Designing a Nanobody Against a RelE/ParE Family Toxin

The target is a type II toxin-antitoxin system RelE/ParE family toxin from Acidobacteriota.

Target sequence: MAYRVKISARAERDLMEIYEHIRAEESERAKNWYFGLGETILSLHNMPGRCPTAPENRKLRQLLYGNKPNVYRLIFRITRKSSHVDVLHIRHGARSQFRISDIK

Starting nanobody, numbered sequentially along the chain: QVKLEESGGGLVQAGGSLRLSCAASGRTSSIFYMGWFRQTPGKERELVAAIFWSIGPTHYADSVKGRFTISRDNAKSTVYLQMNSLKPEDTAVYYCAARNSDPPIWYWGPGTQVTVSS

The two are predicted to dock like this:
Amino acid sequence: MAYRVKISARAERDLMEIYEHIRAEESERAKNWYFGLGETILSLHNMPGRCPTAPENRKLRQLLYGNKPNVYRLIFRITRKSSHVDVLHIRHGARSQFRISDIK
Amino acid sequence: QVKLEESGGGLVQAGGSLRLSCAASGRTSSIFYMGWFRQTPGKERELVAAIFWSIGPTHYADSVKGRFTISRDNAKSTVYLQMNSLKPEDTAVYYCAARNSDPPIWYWGPGTQVTVSS
Repeated sequence: MAYRVKISARAERDLMEIYEHIRAEESERAKNWYFGLGETILSLHNMPGRCPTAPENRKLRQLLYGNKPNVYRLIFRITRKSSHVDVLHIRHGARSQFRISDIK
Repeated sequence: QVKLEESGGGLVQAGGSLRLSCAASGRTSSIFYMGWFRQTPGKERELVAAIFWSIGPTHYADSVKGRFTISRDNAKSTVYLQMNSLKPEDTAVYYCAARNSDPPIWYWGPGTQVTVSS
């Protein structure tokens, strides 16, 4: 089932903050990683129900991106009636463990 | 629907420059990133450069880094590719592309020929 992927204003701010925190302007590897995050978000077009529910709220789902210690959680909601996904948050998996220098 | 219209291709001597433009029209509010791909006969389209539309991050293929610059004008819904220090290997059909988020598909322009003579 194909779903329209909608990105919330909060998730857009999260994307901008991640770009700044990983200092992607200064690293081609960080830029490549960041564009991979973008494609991972858009992958929710296909079978978003494959993703497990979020521990915090069983009405939400999560998709992980990255490798330890820099794993991010894409937190989203599926609305089956209108066949769309709302990406609500993009959070570091370890919360405050992420440091910009760890992306290099 | 998003419609892409390219301009700026042509014939140029090695070492020369060209500037490609691509105007997007239609439902442009859902564009996630835009970019340029190129294709030579018998090969797959390859990414040349891309830019996150609303926030600005750029990405380049290794073969064009330092020579090509992608930029955008969000008010005009237009992306540009400044191509400097052109080489015969850059000869290809260049396609403007938009990666849309709603629906999450690619929209493609008709392509413009760039020919770099030695």

All structures and binding effects described here are computed predictions, not experimental measurements.

The first design makes the replacement Thr58→Trp in the binder's CDR2, where threonine only grazes target Lys31. The modeled complex suggests that this loosens binding relative to the starting nanobody, which remains the running best. No reliable pose emerges. The large indole ring may be hard to accommodate, but so faint an original contact explains little.

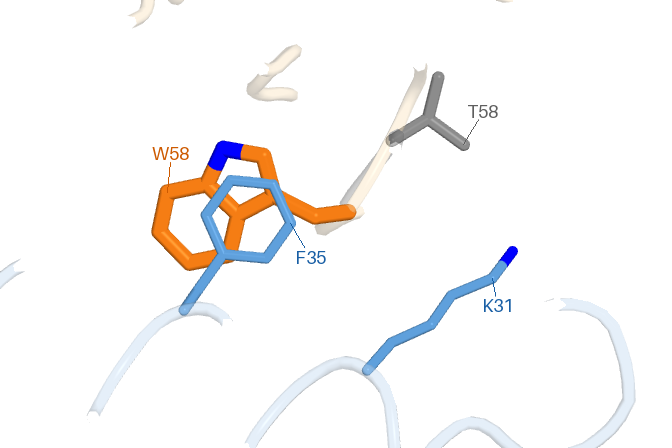
Thr58→Trp overlaid on the earlier pose near Lys31 and Phe35, with the old side chain gray, the new one orange and target residues blue. Dashes in these pictures mark polar contacts in a single prediction; the discussion ignores those that don't recur across predictions.

The second design tries Thr58→Ile at the same spot beside target Lys31. This may render the binder much less potent than the running best, and its placement is again uncertain. Isoleucine is branched like threonine and only a little larger, so bulk alone is an unlikely explanation. The lost hydroxyl might matter to the loop itself.

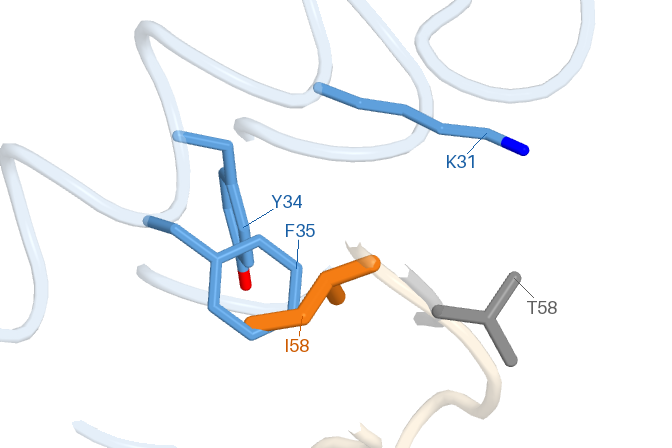
Thr58→Ile overlaid on the earlier pose, with target Lys31, Tyr34 and Phe35.

Next comes Tyr33→Phe/Phe52→Leu. Binder Tyr33, in CDR1, lies against target Phe35 and hydrogen-bonds to Glu39, while Phe52, in CDR2, rests on Tyr34 and Phe35 of the same helix. The variant is probably a far worse binder, and the model cannot place it with confidence. It gives up both a hydrogen-bonding hydroxyl and a ring facing the target's aromatic pair, and either loss could be responsible.

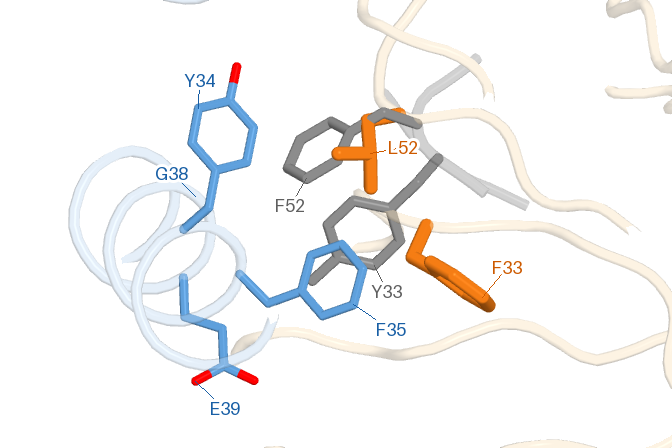
Tyr33→Phe/Phe52→Leu, with target Tyr34, Phe35, Gly38 and Glu39.

Tyr33→Asp changes only the binder tyrosine that meets target Phe35 and Glu39. From what the model says, it likely diminishes binding, and no dependable pose results. In this setting, removing the ring may leave Phe35 poorly covered while bringing a negative charge near Glu39.

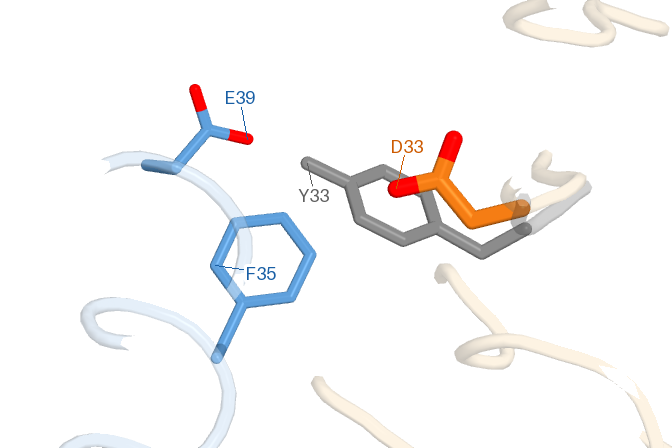
Tyr33→Asp, with target Phe35 and Glu39.

Pro57→Phe/Asp102→His alters two loops. Binder Pro57, in CDR2, sits against target Tyr19, and Asp102, in CDR3, forms a salt bridge with Arg4. With both replacements in place, predicted binding is weaker than for the running best, and the arrangement of the complex is unresolved. Losing proline's rigidity or aspartate's charge could account for this.

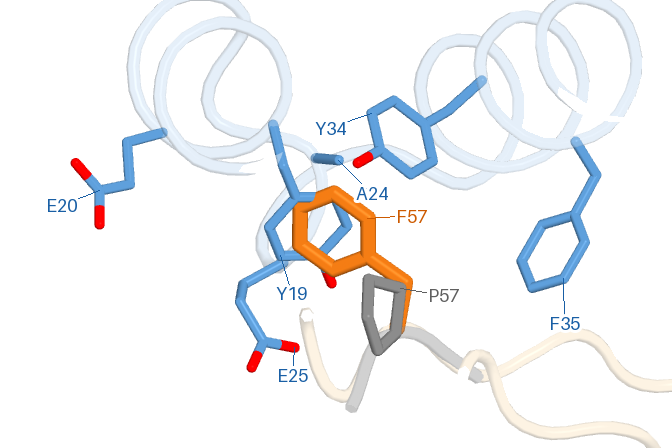
Pro57→Phe overlaid on the earlier pose, with target residues including Tyr19, Tyr34 and Phe35.

In Thr58→Tyr/Ser101→His, the binder threonine is the one skimming target Lys31, and the CDR3 serine makes a backbone-to-backbone hydrogen bond with Val5 in a target strand. Compared with the running best, the pair is predicted to reduce affinity sharply, leaving no trustworthy pose. Position 58 has already responded poorly to larger residues, and histidine may also crowd the approach to the strand.

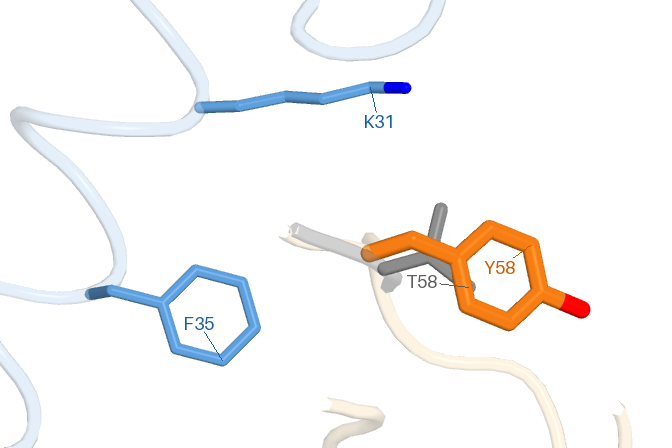
Thr58→Tyr overlaid on the earlier pose, with target Lys31 and Phe35.

Pro104→Asp replaces a CDR3 proline that nestles against target Leu42 and His45. The modeling suggests looser binding than for the running best and yields no settled complex. A charged group is probably a poor partner for leucine, and the loop also loses the backbone constraint that proline supplies.

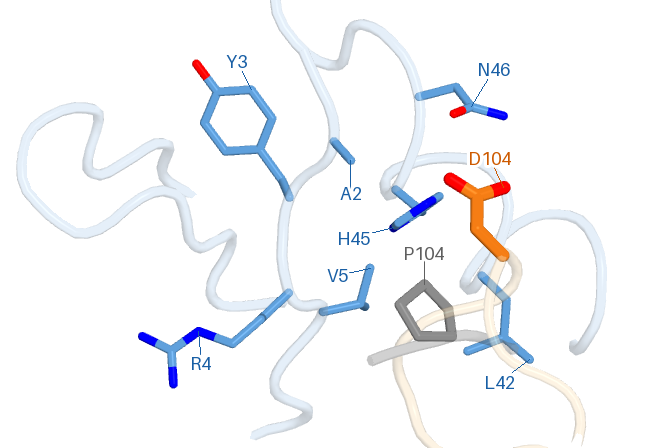
Pro104→Asp overlaid on the earlier pose, with target residues including Arg4, Leu42 and His45.

Ser101→Thr/Pro103→Thr also lies in CDR3. Binder Ser101 pairs its backbone with target Val5, whereas Pro103 has no consistent partner. These replacements may make the binder more potent, and the design becomes the running best. Thr101 keeps the backbone pairing, leans on Val5 and adds a side-chain hydrogen bond to its backbone, while the backbone of Thr103 bonds to target His45. Binder Tyr33 also gains contact with Glu39 and Leu42, and Phe52 with Gly38. The loop seems better seated, though neither replacement can be credited alone.

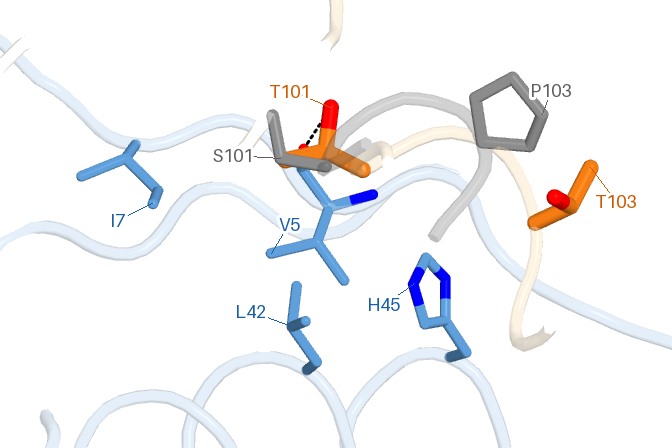
Ser101→Thr/Pro103→Thr, with target Val5, Ile7, Leu42 and His45.

With both threonines carried forward, the next design adds Asn100→Ser/Ile105→Ala in CDR3. Binder Asn100 brushes target Leu42 and His45, and Ile105 makes no lasting contact. The result is probably a better binder and takes over as the running best. Ser100 hydrogen-bonds through its backbone to His45, while Ala105 stays clear of the target. Smaller side chains may help indirectly, by letting the loop settle against the helix.

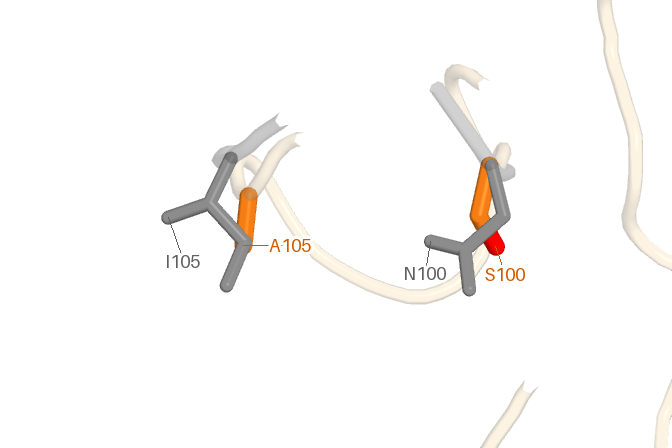
Close-up of Asn100→Ser/Ile105→Ala, with no target residue near enough to be drawn.

His59→Gln/Asp102→Asn follows. In the running best, His59 of CDR2 contacts target Asn32 and Phe35, and Asp102 lies along Arg4. According to the model, the pair likely has little effect on binding, and it is not retained. Gln59 hydrogen-bonds to Asn32 and still meets Phe35, and Asn102 stays against Arg4. The amides appear to be adequate substitutes, so a charge at 102 seems dispensable at this stage.

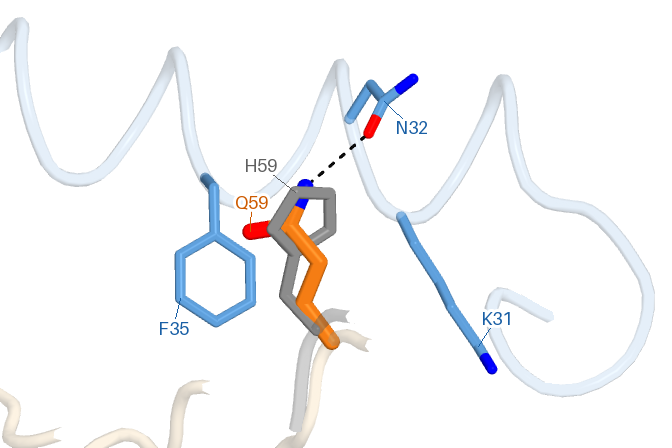
His59→Gln, with target Lys31, Asn32 and Phe35.

Asp102→Gly/Pro104→Leu removes the binder side chain beside target Arg4 and the proline now touching Ala2 and His45. With these changes, binding is expected to be far weaker than for the running best, and no credible pose is found. Both replacements give the backbone more freedom, which may cost CDR3 its shape.

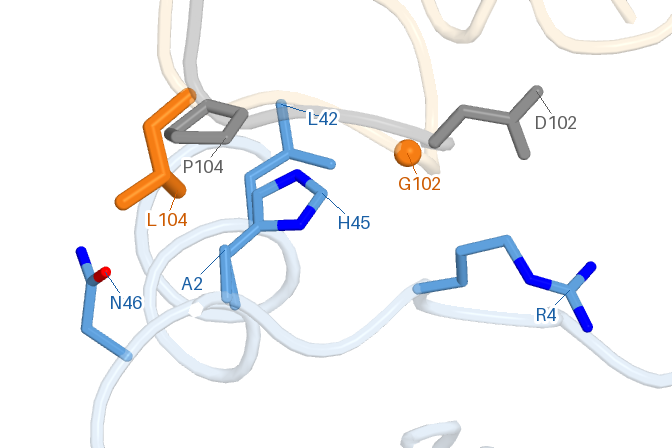
Asp102→Gly/Pro104→Leu overlaid on the earlier pose, with target residues including Ala2, Arg4 and His45.

Ala50→Phe enlarges a CDR2 residue that only just reaches target Phe35. It is predicted to leave affinity about where it was, so the running best stands. The new ring does settle against Phe35, but binder Asp102 loses contact with Arg4. The gain and the loss may cancel.

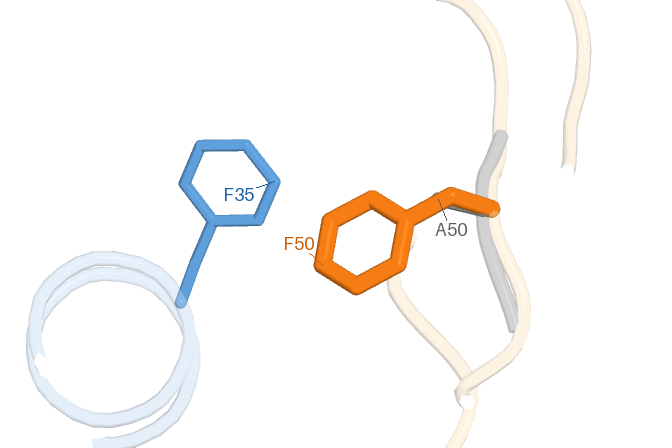
Ala50→Phe, with target Phe35.

In Phe32→Tyr/Pro104→Ile, the CDR1 phenylalanine occupies a nonpolar patch formed by target Ile7, Gly38 and Leu42, and the proline touches Ala2 and His45. The modeled result points to much looser binding than for the running best, with no convincing pose. A hydroxyl may be costly to bury in that patch, but the loss of Pro104 is an equally plausible cause.

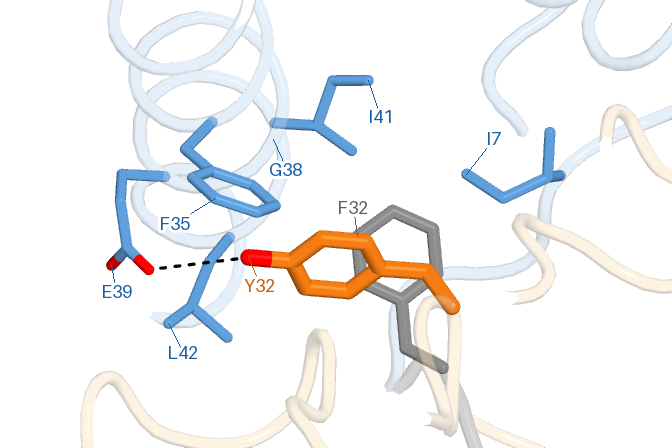
Phe32→Tyr, with target residues including Ile7, Gly38 and Leu42.

Tyr33→Asp/Ala50→Phe combines two replacements already seen separately. Binder Tyr33 touches target Phe35 and bonds to Glu39, while Ala50 lies at the edge of Phe35. Together they may render the binder more potent, and this design is the new running best. The pose shifts: Phe50 meets Phe35, and Asp33 has no stable target contact. Binder Phe32 trades Gly38 for Ile41, framework Leu47 reaches Lys31 and Trp53 reaches Ile7, while Ile55 leaves Met16 and His59 leaves Phe35.

Neither replacement helped alone, although Asp33 was tested before CDR3 changed. One reading is that removing the tyrosine makes room for Phe50 to take over the job of covering Phe35.

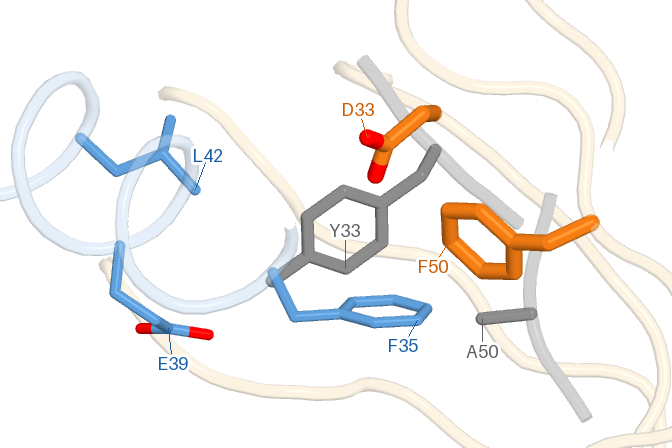
Tyr33→Asp/Ala50→Phe, with target Phe35, Glu39 and Leu42.

Arg99→Ser/Thr103→Ile is made on this new background, in CDR3. Binder Arg99 forms a salt bridge with target Glu39, hydrogen-bonds to the backbone of Phe35 and lies across Gly38 and Leu42, whereas Thr103 only grazes His45. This is probably a much worse binder, and its position on the target is undetermined. Serine has neither arginine's reach nor its charge, making that replacement the likelier cause, though it is not tested alone.

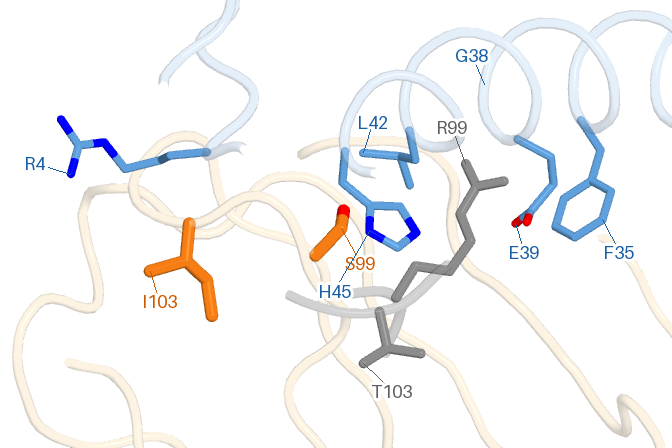
Arg99→Ser/Thr103→Ile, with target residues including Phe35, Glu39, Leu42 and His45.

Thr101→Ala trims a CDR3 residue whose backbone, in the shifted pose, bonds to target His45. The model indicates that this likely enhances binding, and it is carried forward into the running best. Ala101 restores the backbone pairing with target Val5. Binder Ser29 now hydrogen-bonds to Arg4, Trp53 contacts Glu12, and the backbone of Ser54 bonds to Glu12, although Arg99 loses Gly38 and Pro104 loses Leu42. Threonine was part of an earlier predicted gain, but the smaller alanine may seat the loop better in this pose.

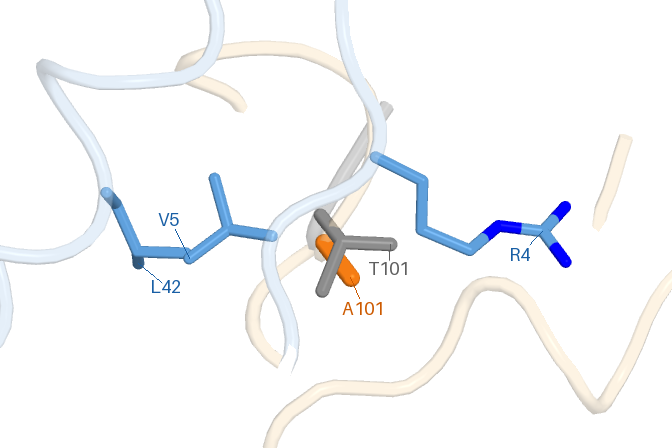
Thr101→Ala, with target Arg4, Val5 and Leu42.

Phe32→Trp/Trp106→Tyr exchanges aromatic residues in CDR1 and CDR3. Binder Phe32 rests on target Ile7 and Leu42, and Trp106 on Phe35. With this pair in place, computed binding is much weaker than for the running best. Trp32 keeps those contacts, adds Val5 and Ile41, and bonds to the Val5 backbone, but Tyr106 scarcely reaches Phe35. Binder Ser29 and Ser54 lose their bonds to Arg4 and Glu12, and Trp53 leaves Gly38. Extra contacts at one site apparently fail to offset a poorer fit elsewhere.

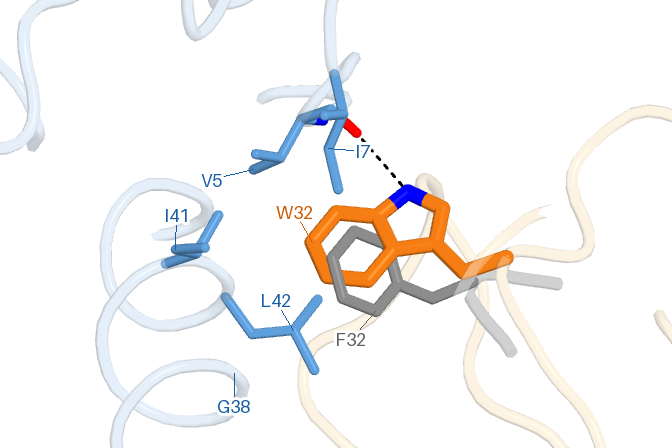
Phe32→Trp, with target Val5, Ile7, Gly38, Ile41 and Leu42.

Ala101→Val/Pro104→Ser changes the binder residues paired with target Val5 and resting on His45, respectively. Relative to the running best, it is predicted to reduce affinity greatly. Val101 keeps the backbone pairing and touches Arg4, but Ser104 finds no regular partner. Binder Ser29 loses its bond to Arg4, and Trp53 pulls away from Ile7 and Glu12. Added bulk at 101, a more flexible loop, or both may displace the binder.

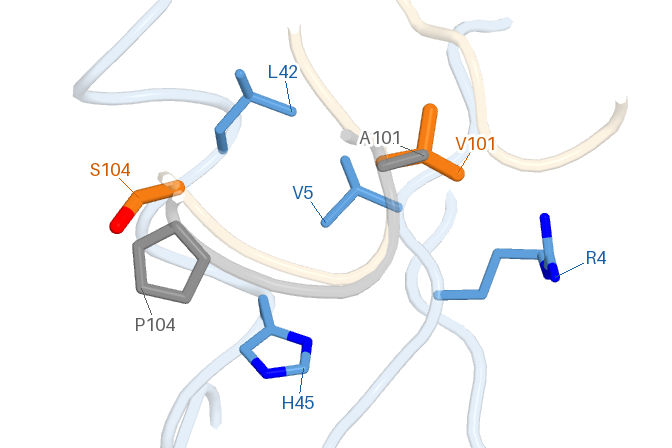
Ala101→Val/Pro104→Ser, with target Arg4, Val5, Leu42 and His45.

Ser29→Phe/Phe50→Ala replaces the CDR1 serine bonded to target Arg4 and the CDR2 ring lying against Phe35. The computation suggests that binding loosens greatly, and it offers no reliable pose. Phenylalanine cannot supply serine's side-chain hydrogen bond, and the binder now lacks a ring at both 33 and 50, as it did with Tyr33→Asp alone. Either change could contribute.

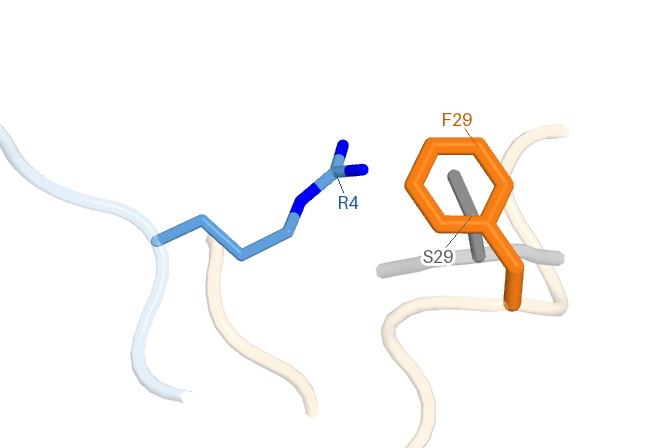
Ser29→Phe overlaid on the earlier pose, with target Arg4.

The best design overall is therefore the one produced by Thr101→Ala. Relative to the start, it carries Tyr33→Asp/Ala50→Phe/Asn100→Ser/Ser101→Ala/Pro103→Thr/Ile105→Ala. It is predicted to bind far better, and its interface is modeled with confidence.

Final sequence: QVKLEESGGGLVQAGGSLRLSCAASGRTSSIFDMGWFRQTPGKERELVAFIFWSIGPTHYADSVKGRFTISRDNAKSTVYLQMNSLKPEDTAVYYCAARSADTPAWYWGPGTQVTVSS

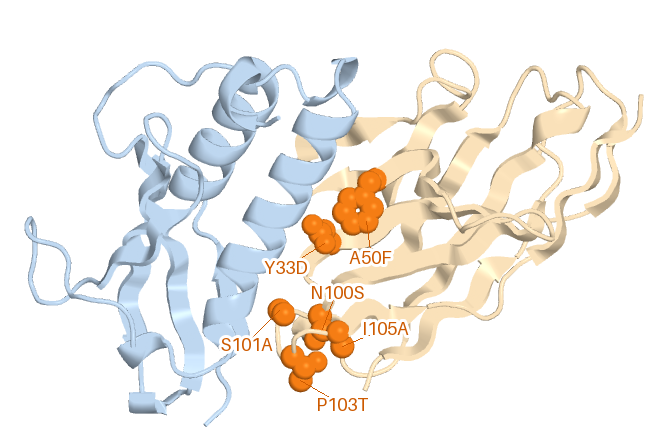
The whole final complex, with the target pale blue, the binder pale orange and the side chains that differ from the start as orange spheres.

On this target, the predictions favor a binder that surrounds helical Phe35 with aromatic and nonpolar side chains, here Leu47, Phe50, Phe52 and Trp106. Phe50 appears useful when paired with the smaller Asp33. Binder Phe32 suits the nonpolar patch at target Ile7 and Leu42, and the long, positive Arg99 suits Glu39. In CDR2, Trp53 spans target Ile7, Glu12, Leu15, Tyr34 and Gly38, Ser54 bonds to Glu12, and Pro57, Thr58 and His59 gather around Tyr19, although Trp53 and Ser54 were never varied.

Along the target's strand, the predictions favor a small residue at binder position 101 whose backbone pairs with Val5, polar partners for Arg4 at 29 and 102, and proline at 104 beside His45. They disfavor larger residues in place of Thr58 and leaving both 33 and 50 without a ring. Designs that enlarge Phe32 or give up Pro57, Arg99, Pro104 or Trp106 also fare poorly, though most of that evidence comes from paired replacements and cannot be assigned to a single residue.